Interviewer: How does a small helical protein grip a site where greasy side chains lie right beside acidic ones? The target is a bacterial addiction module antidote protein of the HigA family, and the binder has 85 residues.

Target sequence: MAHLLLLARQQRPRCRNYRLPLVETIVPLDRIPLIPPGEILQEEFLKPLGLSQNRLGMDLRIPAQRIGQIIKGKRAITLDTALRLATYFDTSPEFWLNLQMHYDLRKAEQDQLVETIRKEVRPRDTDPPR

Starting binder: MELDADEAFKKIRKEISDAESMLIFRHMKRIAKAMRELKADGELSEEEFRAYIKQLIALGKALLKRLPDSEHVKELIKKMEKALQ

Co-folded model of the target and the binder:
């Protein structure tokens, strides 16, 4: 929430009405903004290494269009893609899978899917059986 | 300008994954970009901009305590320090 106020300047004057927030409102992990795994791939891997999407697709043996869809946030990183990325960039597969997991959970919150499911599914009764 | 960055990181689990550290780092880069844009648009004074950048530098240094070998966090700190000069 606090980061949205810092970034949402288009709807109202921001800086004149704000006290500077404490750093704790910026950093809590449960408040990390929605960041597609494709953004990490593009901004922190491809750009610094000077790699094109076409070159990556050839080296991973997957269609470059799939790389482009991942970068645009239109396609998830699957286990197969995570293994290829991990092998190529010398990361763990868990690195890519965890990026995707965090995105999916944050997206579900943004789309109110978590709230919808909590209205439809009740927790299992934890009382001991008799 | 005194930032409580070390205190903020106490709210994060003692052990954070590489993915989580990358997300924090990416978030910090987004904030720095937004602050530059707000300053360029006249929505943020030079004084306010410098205060925010100093907070981000403190956050970056606290993140390095958890990720001491992160070259990308070190580079971000250097870029932000250069922006204050």
């Amino acid at each position: 929430m606090a980061h949205l106020l810092l970034l949402a300047r288009q709807q109202r004057p921001r800086c004149r009405n704000y006290r500077l927030p404490l750093v704790e409102t910026i950093v809590p992990l449960d408040r990390i903004p929605l960041i597609p795994p494709g953004e990490i791939l593009q901004e922190e891997f491809l750009k610094p290494l000077g790699l094109s999407q076409n070159r990556l697709g050839m080296d991973l043996r997957i269609p470059a269009q799939r790389i482009g869809q991942i970068i645009k946030g239109k396609r998830a990183i699957t286990l197969d893609t995570a293994l290829r990325l991990a092998t190529y960039f010398d990361t763990s597969p868990e690195f890519w899978l965890n990026l995707q997991m965090h995105y999916d959970l944050r997206k579900a919150e943004q789309d109110q899917l978590v709230e919808t499911i909590r209205k439809e599914v009740r927790p299992r009764d934890t009382d001991p059986p008799r | 300008m005194e930032l409580d960055a070390d205190e903020a990181f106490k709210k994060i689990r003692k052990e954070i994954s590489d993915a989580e550290s990358m997300l924090i780092f990416r978030h910090m880069k987004r904030i720095a970009k937004a602050m530059r844009e707000l300053k360029a648009d006249g929505e943020l004074s030079e004084e306010e901009f410098r205060a925010y950048i100093k907070q981000l530098i403190a956050l970056g240094k606290a993140l390095l305590k958890r990720l001491p070998d992160s070259e990308h966090v070190k580079e971000l700190i250097k870029k932000m320090e250069k922006a204050l000069q």

Designer: It has to bury the nonpolar surface while giving the charges partners. Binder helix 2 does most of this: its Met22 and Leu23 meet hydrophobic target residues, while its Arg26, Lys29 and Arg30 pair with the target's Glu39 and Glu44. All structures and binding effects here are computed, and none has been tested by experiment.

Interviewer: What does H72S do in binder helix 4?

Designer: It is predicted to be neutral. Neither histidine nor serine makes lasting contact with the target, and although the binder settles differently, the starting design remains the current lead.

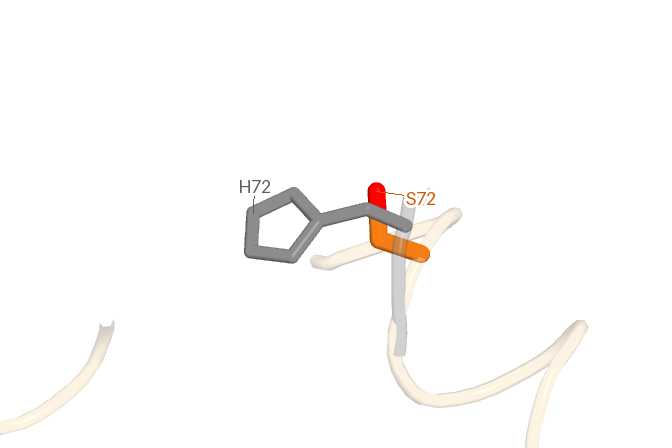
H72S, with no target residue near enough to draw; close-ups show old side chains in gray, new ones in orange and target residues in blue. These views use one predicted model apiece and draw its polar contacts as dashes; some don't hold up in repeat predictions, and the text doesn't count them.

Interviewer: And M22V, in helix 2?

Designer: Predicted affinity rises sharply, and this mutant becomes the current lead. Valine keeps methionine's contacts with target Ile40 and Phe95 but no longer reaches target Glu44. The binder repositions, loosening some helix 3 contacts, and its Arg13 forms a salt bridge with Glu44. That new pairing may explain the gain.

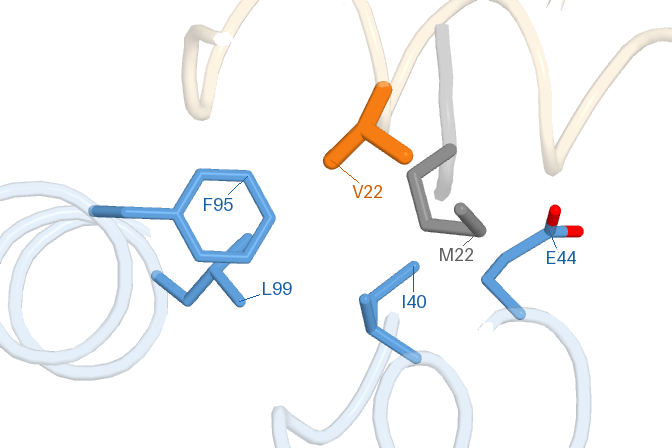
M22V with target Ile40, Glu44, Phe95 and Leu99.

Interviewer: What about K11E, L23I and A51E together, in helices 1, 2 and 3?

Designer: That mutant is predicted to bind much more weakly. Binder Ile23 still meets target Ile35, Leu99 and His102, but loses Ile32 and Ile40, perhaps because its branched shape fits less well. Binder positions 11 and 51 make no stable contact before or after, and the Arg13 salt bridge disappears. No single edit can be blamed.

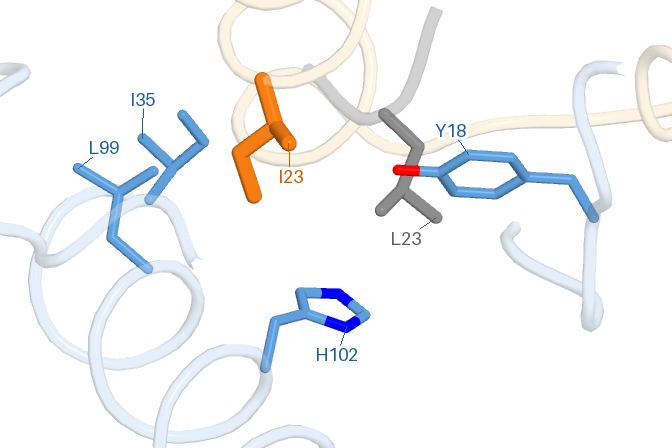
L23I with target Tyr18, Ile35, Leu99 and His102, the old binder overlaid on the new pose.

Interviewer: How do F25H and R30K in helix 2 fare, with Q55R in helix 3?

Designer: They are predicted to impair binding severely. Binder His25 only grazes target Glu44, which phenylalanine lay against. Binder Lys30 keeps the salt bridge to target Glu39 but loses arginine's contact with Ile35 and its hydrogen bond to the Leu34 backbone, so charge alone may not suffice. Binder position 55 stays peripheral, while binder Arg13 and Arg26 both lose their bridges to Glu44.

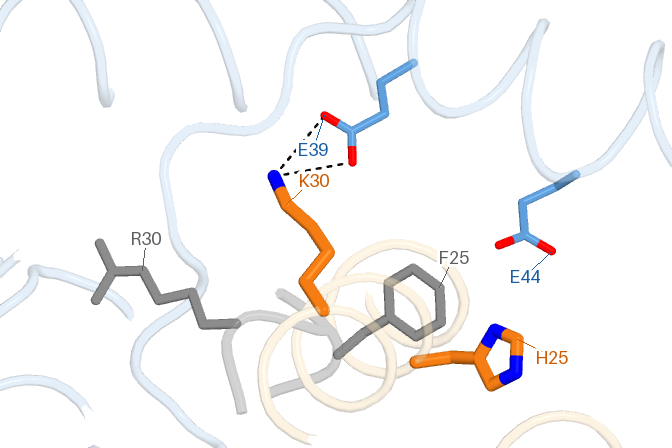
R30K and F25H with target Glu39 and Glu44, the old binder overlaid on the new pose.

Interviewer: What happens with E48D in helix 3?

Designer: Predicted affinity falls steeply. The glutamate just brushed target Val23, whereas the shorter aspartate forms a salt bridge with target Arg19. But the binder moves and its Arg13 loses the bridge to target Glu44, apparently a poor trade.

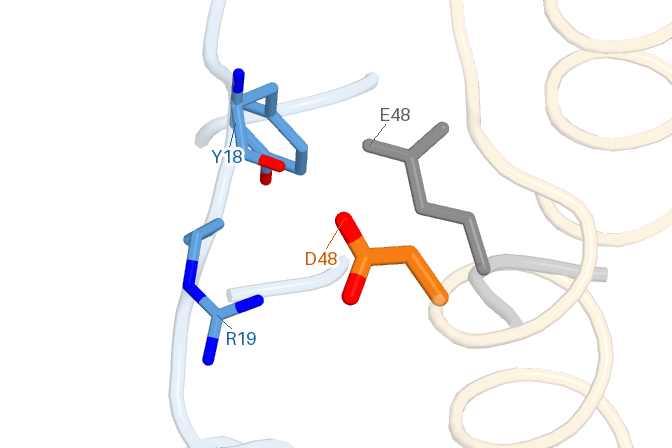
E48D with target Tyr18 and Arg19, the old binder overlaid on the new pose.

Interviewer: And R13H in helix 1, D18Y in the following loop, and Q55V?

Designer: The combination is predicted to be strongly deleterious. Binder Tyr18 and Val55 turn glancing contacts into closer ones with target Phe95 and Ile26, respectively. However, binder His13, shorter and mostly uncharged, lets go of target Glu44, and binder Ala19 leaves target Asn98 and Leu99. The added nonpolar contact does not seem to compensate.

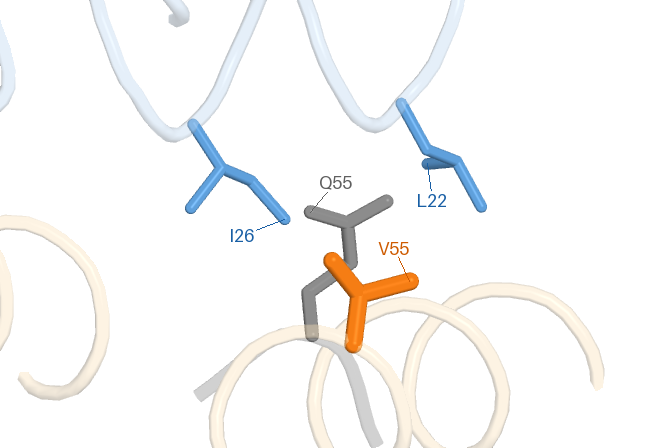
Q55V with target Leu22 and Ile26, the old binder overlaid on the new pose.

Interviewer: What do V22I, K29P and R30Y do to helix 2?

Designer: They are predicted to impair binding greatly, and the binder adopts a different pose. Its Ile22 adds contact with target Glu44, but Pro29 gives up the salt bridge to that residue and probably strains the helix. Binder Tyr30 rests against target Pro33, abandoning arginine's links to Leu34, Ile35 and Glu39.

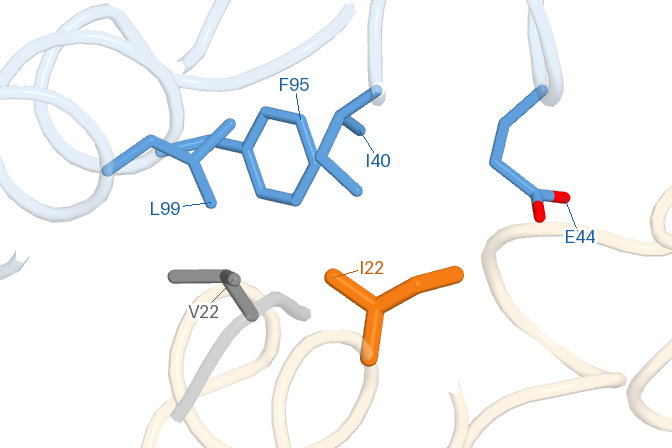
V22I with target Ile40, Glu44, Phe95 and Leu99, the old binder overlaid on the new pose.

Interviewer: And L23W, K29H and R30W in the same helix?

Designer: This mutant is predicted to bind far more weakly. Binder Trp23 keeps only Ile35 and His102 of leucine's target partners, suggesting that it is too bulky. Binder His29 lacks lysine's bridge to target Glu44, and Trp30 offers target Glu39 a hydrogen bond without a positive charge. Any of these could contribute.

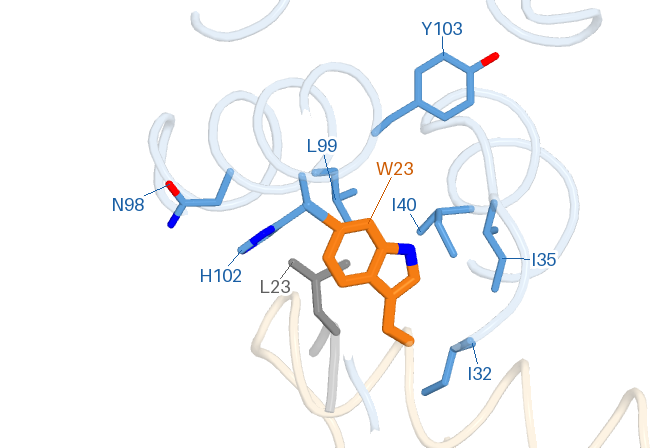
L23W with target Ile32, Ile35, Ile40, Asn98, Leu99, His102 and Tyr103.

Interviewer: What about M1Q at the N-terminus, V22M, and K78E in helix 4?

Designer: They are predicted to be beneficial, and all three carry forward into the current lead. Binder Met22 regains contact with target Glu44 alongside Ile40 and Phe95. Binder Arg13 adds a hydrogen bond to the Glu44 backbone, while Leu23 slips off target Ile40. Binder positions 1 and 78 make no lasting target contact either way. Because the edits come together, this does not show that methionine beats valine.

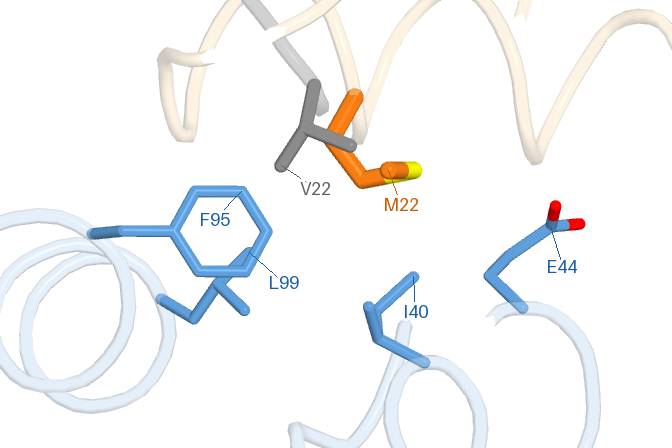
V22M with target Ile40, Glu44, Phe95 and Leu99.

Interviewer: How does R13N, in helix 1, compare?

Designer: Predicted affinity falls. Arginine holds target Glu44 through a salt bridge, a backbone hydrogen bond and close contact, whereas the short, neutral asparagine scarcely reaches it. New contacts elsewhere, including binder Glu48 pairing with target Arg19, may soften the loss.

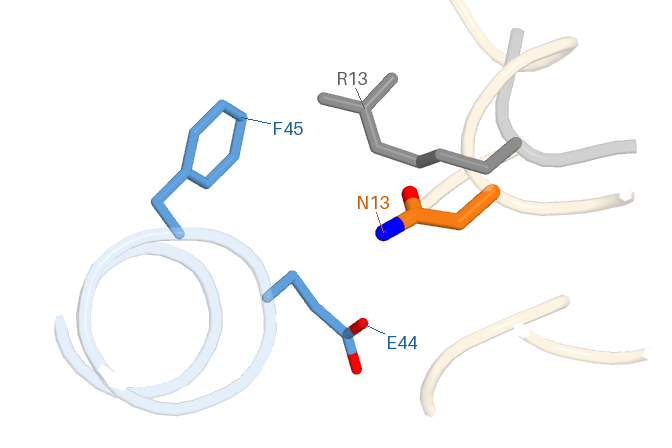
R13N with target Glu44 and Phe45.

Interviewer: And F25Y and K29Y in helix 2, with K54H in helix 3?

Designer: They are predicted to be highly deleterious. Binder Tyr25 still lies against target Glu44, and position 54 stays out of contact. But binder Tyr29 cannot replace lysine's salt bridge, and Arg13 also detaches. Glu44 thus loses two positive partners, a likely cost despite a new bridge from binder Arg26 to target Glu43.

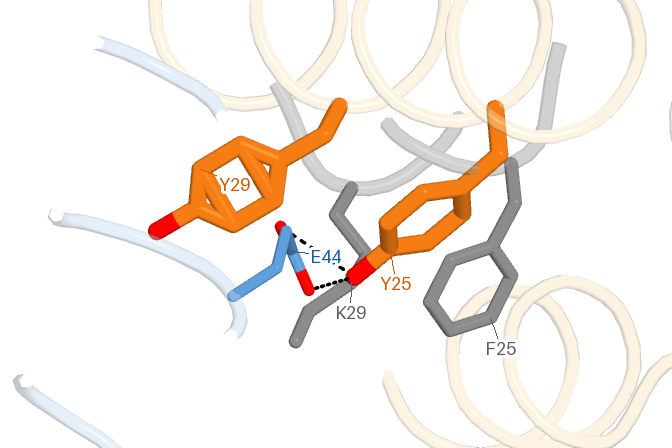
F25Y and K29Y with target Glu44.

Interviewer: What does H27Q do in helix 2?

Designer: Predicted affinity is essentially unchanged, so the current lead keeps histidine. Both side chains rest against target Ile32 and Pro33, suggesting that the ring is dispensable. New polar links from the binder to target Arg19 bring no clear gain.

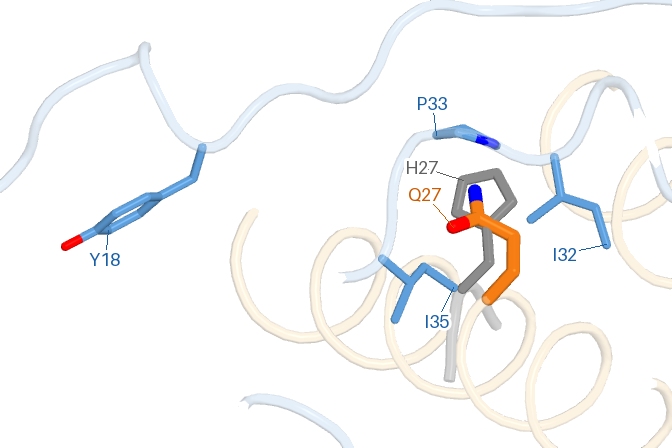
H27Q with target Tyr18, Ile32, Pro33 and Ile35.

Interviewer: And D41E, further along that helix?

Designer: It is predicted to impair binding substantially. Neither acid makes lasting contact with the target, yet the binder shifts and its Arg13 loses its whole hold on target Glu44. The contacts do not reveal why an extra methylene causes this.

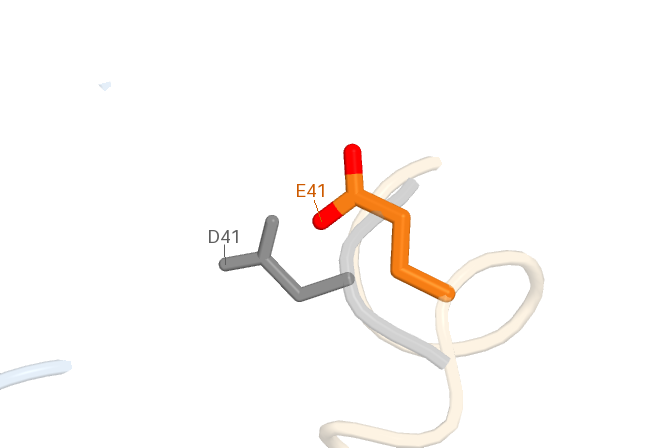
D41E with the old binder overlaid on the new pose and no target residue near enough to draw.

Interviewer: What about A51D in helix 3?

Designer: The mutant is predicted to bind much more weakly. Alanine's methyl group sits against target Leu22, and aspartate loses that contact, plausibly because a charge suits this greasy neighbor poorly. Binder Arg13 again comes off target Glu44.

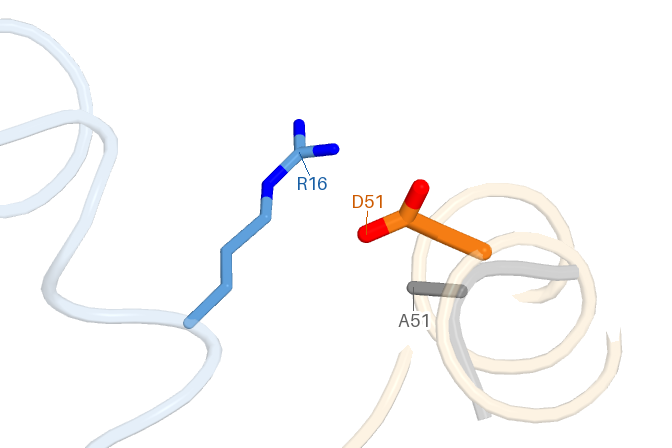
A51D with target Arg16, the old binder overlaid on the new pose.

Interviewer: How does R13D fare in helix 1?

Designer: Predicted affinity drops sharply. Aspartate replaces arginine's bonds to target Glu44 with a like charge close by, and binder Phe25 loses contact with Glu44 too. Repulsion would explain why this costs more than asparagine does.

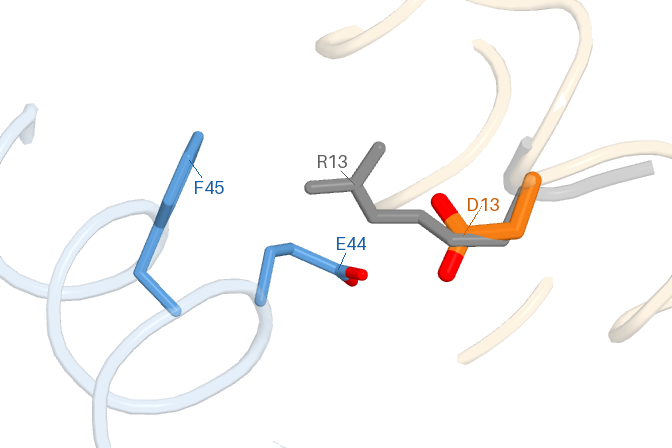
R13D with target Glu44 and Phe45.

Interviewer: And Q55A in helix 3?

Designer: It is predicted to be strongly deleterious. Glutamine lies against target Leu22, which alanine seems too short to reach. Binder Leu23 gains contact with target Ile32 and Ile40, but Arg13 releases target Glu44, so helix 3 may help set the binder's overall position.

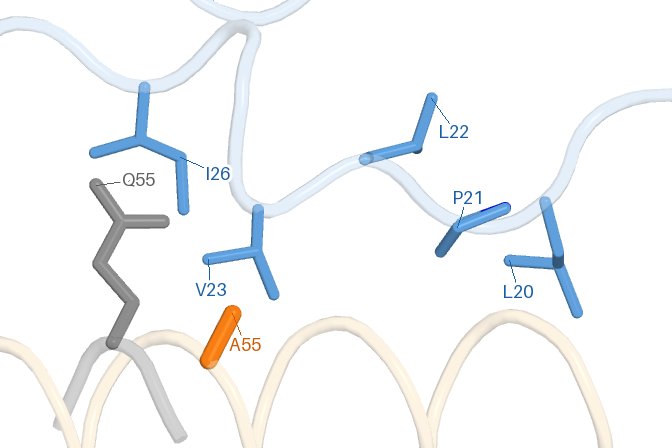
Q55A with target Leu20, Pro21, Leu22, Val23 and Ile26.

Interviewer: Which design comes out best overall?

Designer: The mutant made with M1Q, V22M and K78E: QELDADEAFKKIRKEISDAESMLIFRHMKRIAKAMRELKADGELSEEEFRAYIKQLIALGKALLKRLPDSEHVKELIEKMEKALQ

It is predicted to bind far more tightly than the start, with a confidently modeled interface. Since Met22 is restored, only M1Q and K78E distinguish it from the start. Neither residue contacts the target, so their effect is presumably indirect, and their separate contributions are unknown.

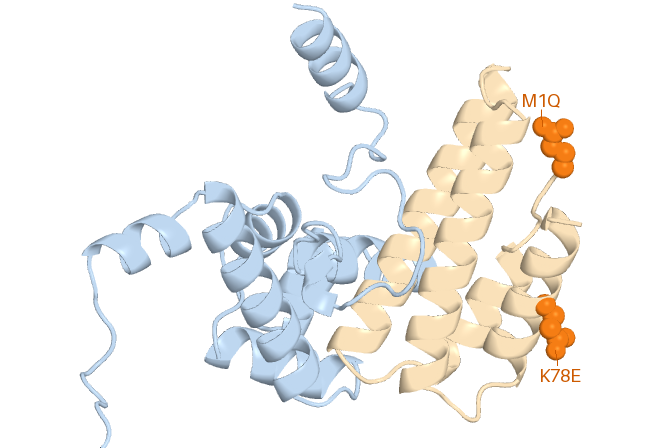
The final complex, with the target pale blue, the binder pale orange and side chains that differ from the start as orange spheres.

Interviewer: So what does this target want from a binder?

Designer: The predictions favor long, positive side chains around its acidic patch. Binder Arg13 at target Glu44 has the most direct support. Binder Arg26 bridges target Glu39 and Glu44, Lys29 pairs with Glu44, and Arg30 engages Glu39 and the Leu34 backbone, although Arg26 is never varied and the other two change only in combinations.

Beside these, the models favor methionine or valine at binder position 22 against target Ile40 and Phe95, and, more tentatively, leucine at 23 against target Ile35, Leu99 and His102. Binder position 27 accepts histidine or glutamine, while Ala51 and Gln55 suit target Leu22.

The predictions argue against a short or acidic residue at binder position 13, an acid at 51, alanine at 55, and probably proline or bulky aromatics in place of helix 2's leucine and basic anchors. Even conservative edits away from the core call for caution, since they can dislodge Arg13 in the models.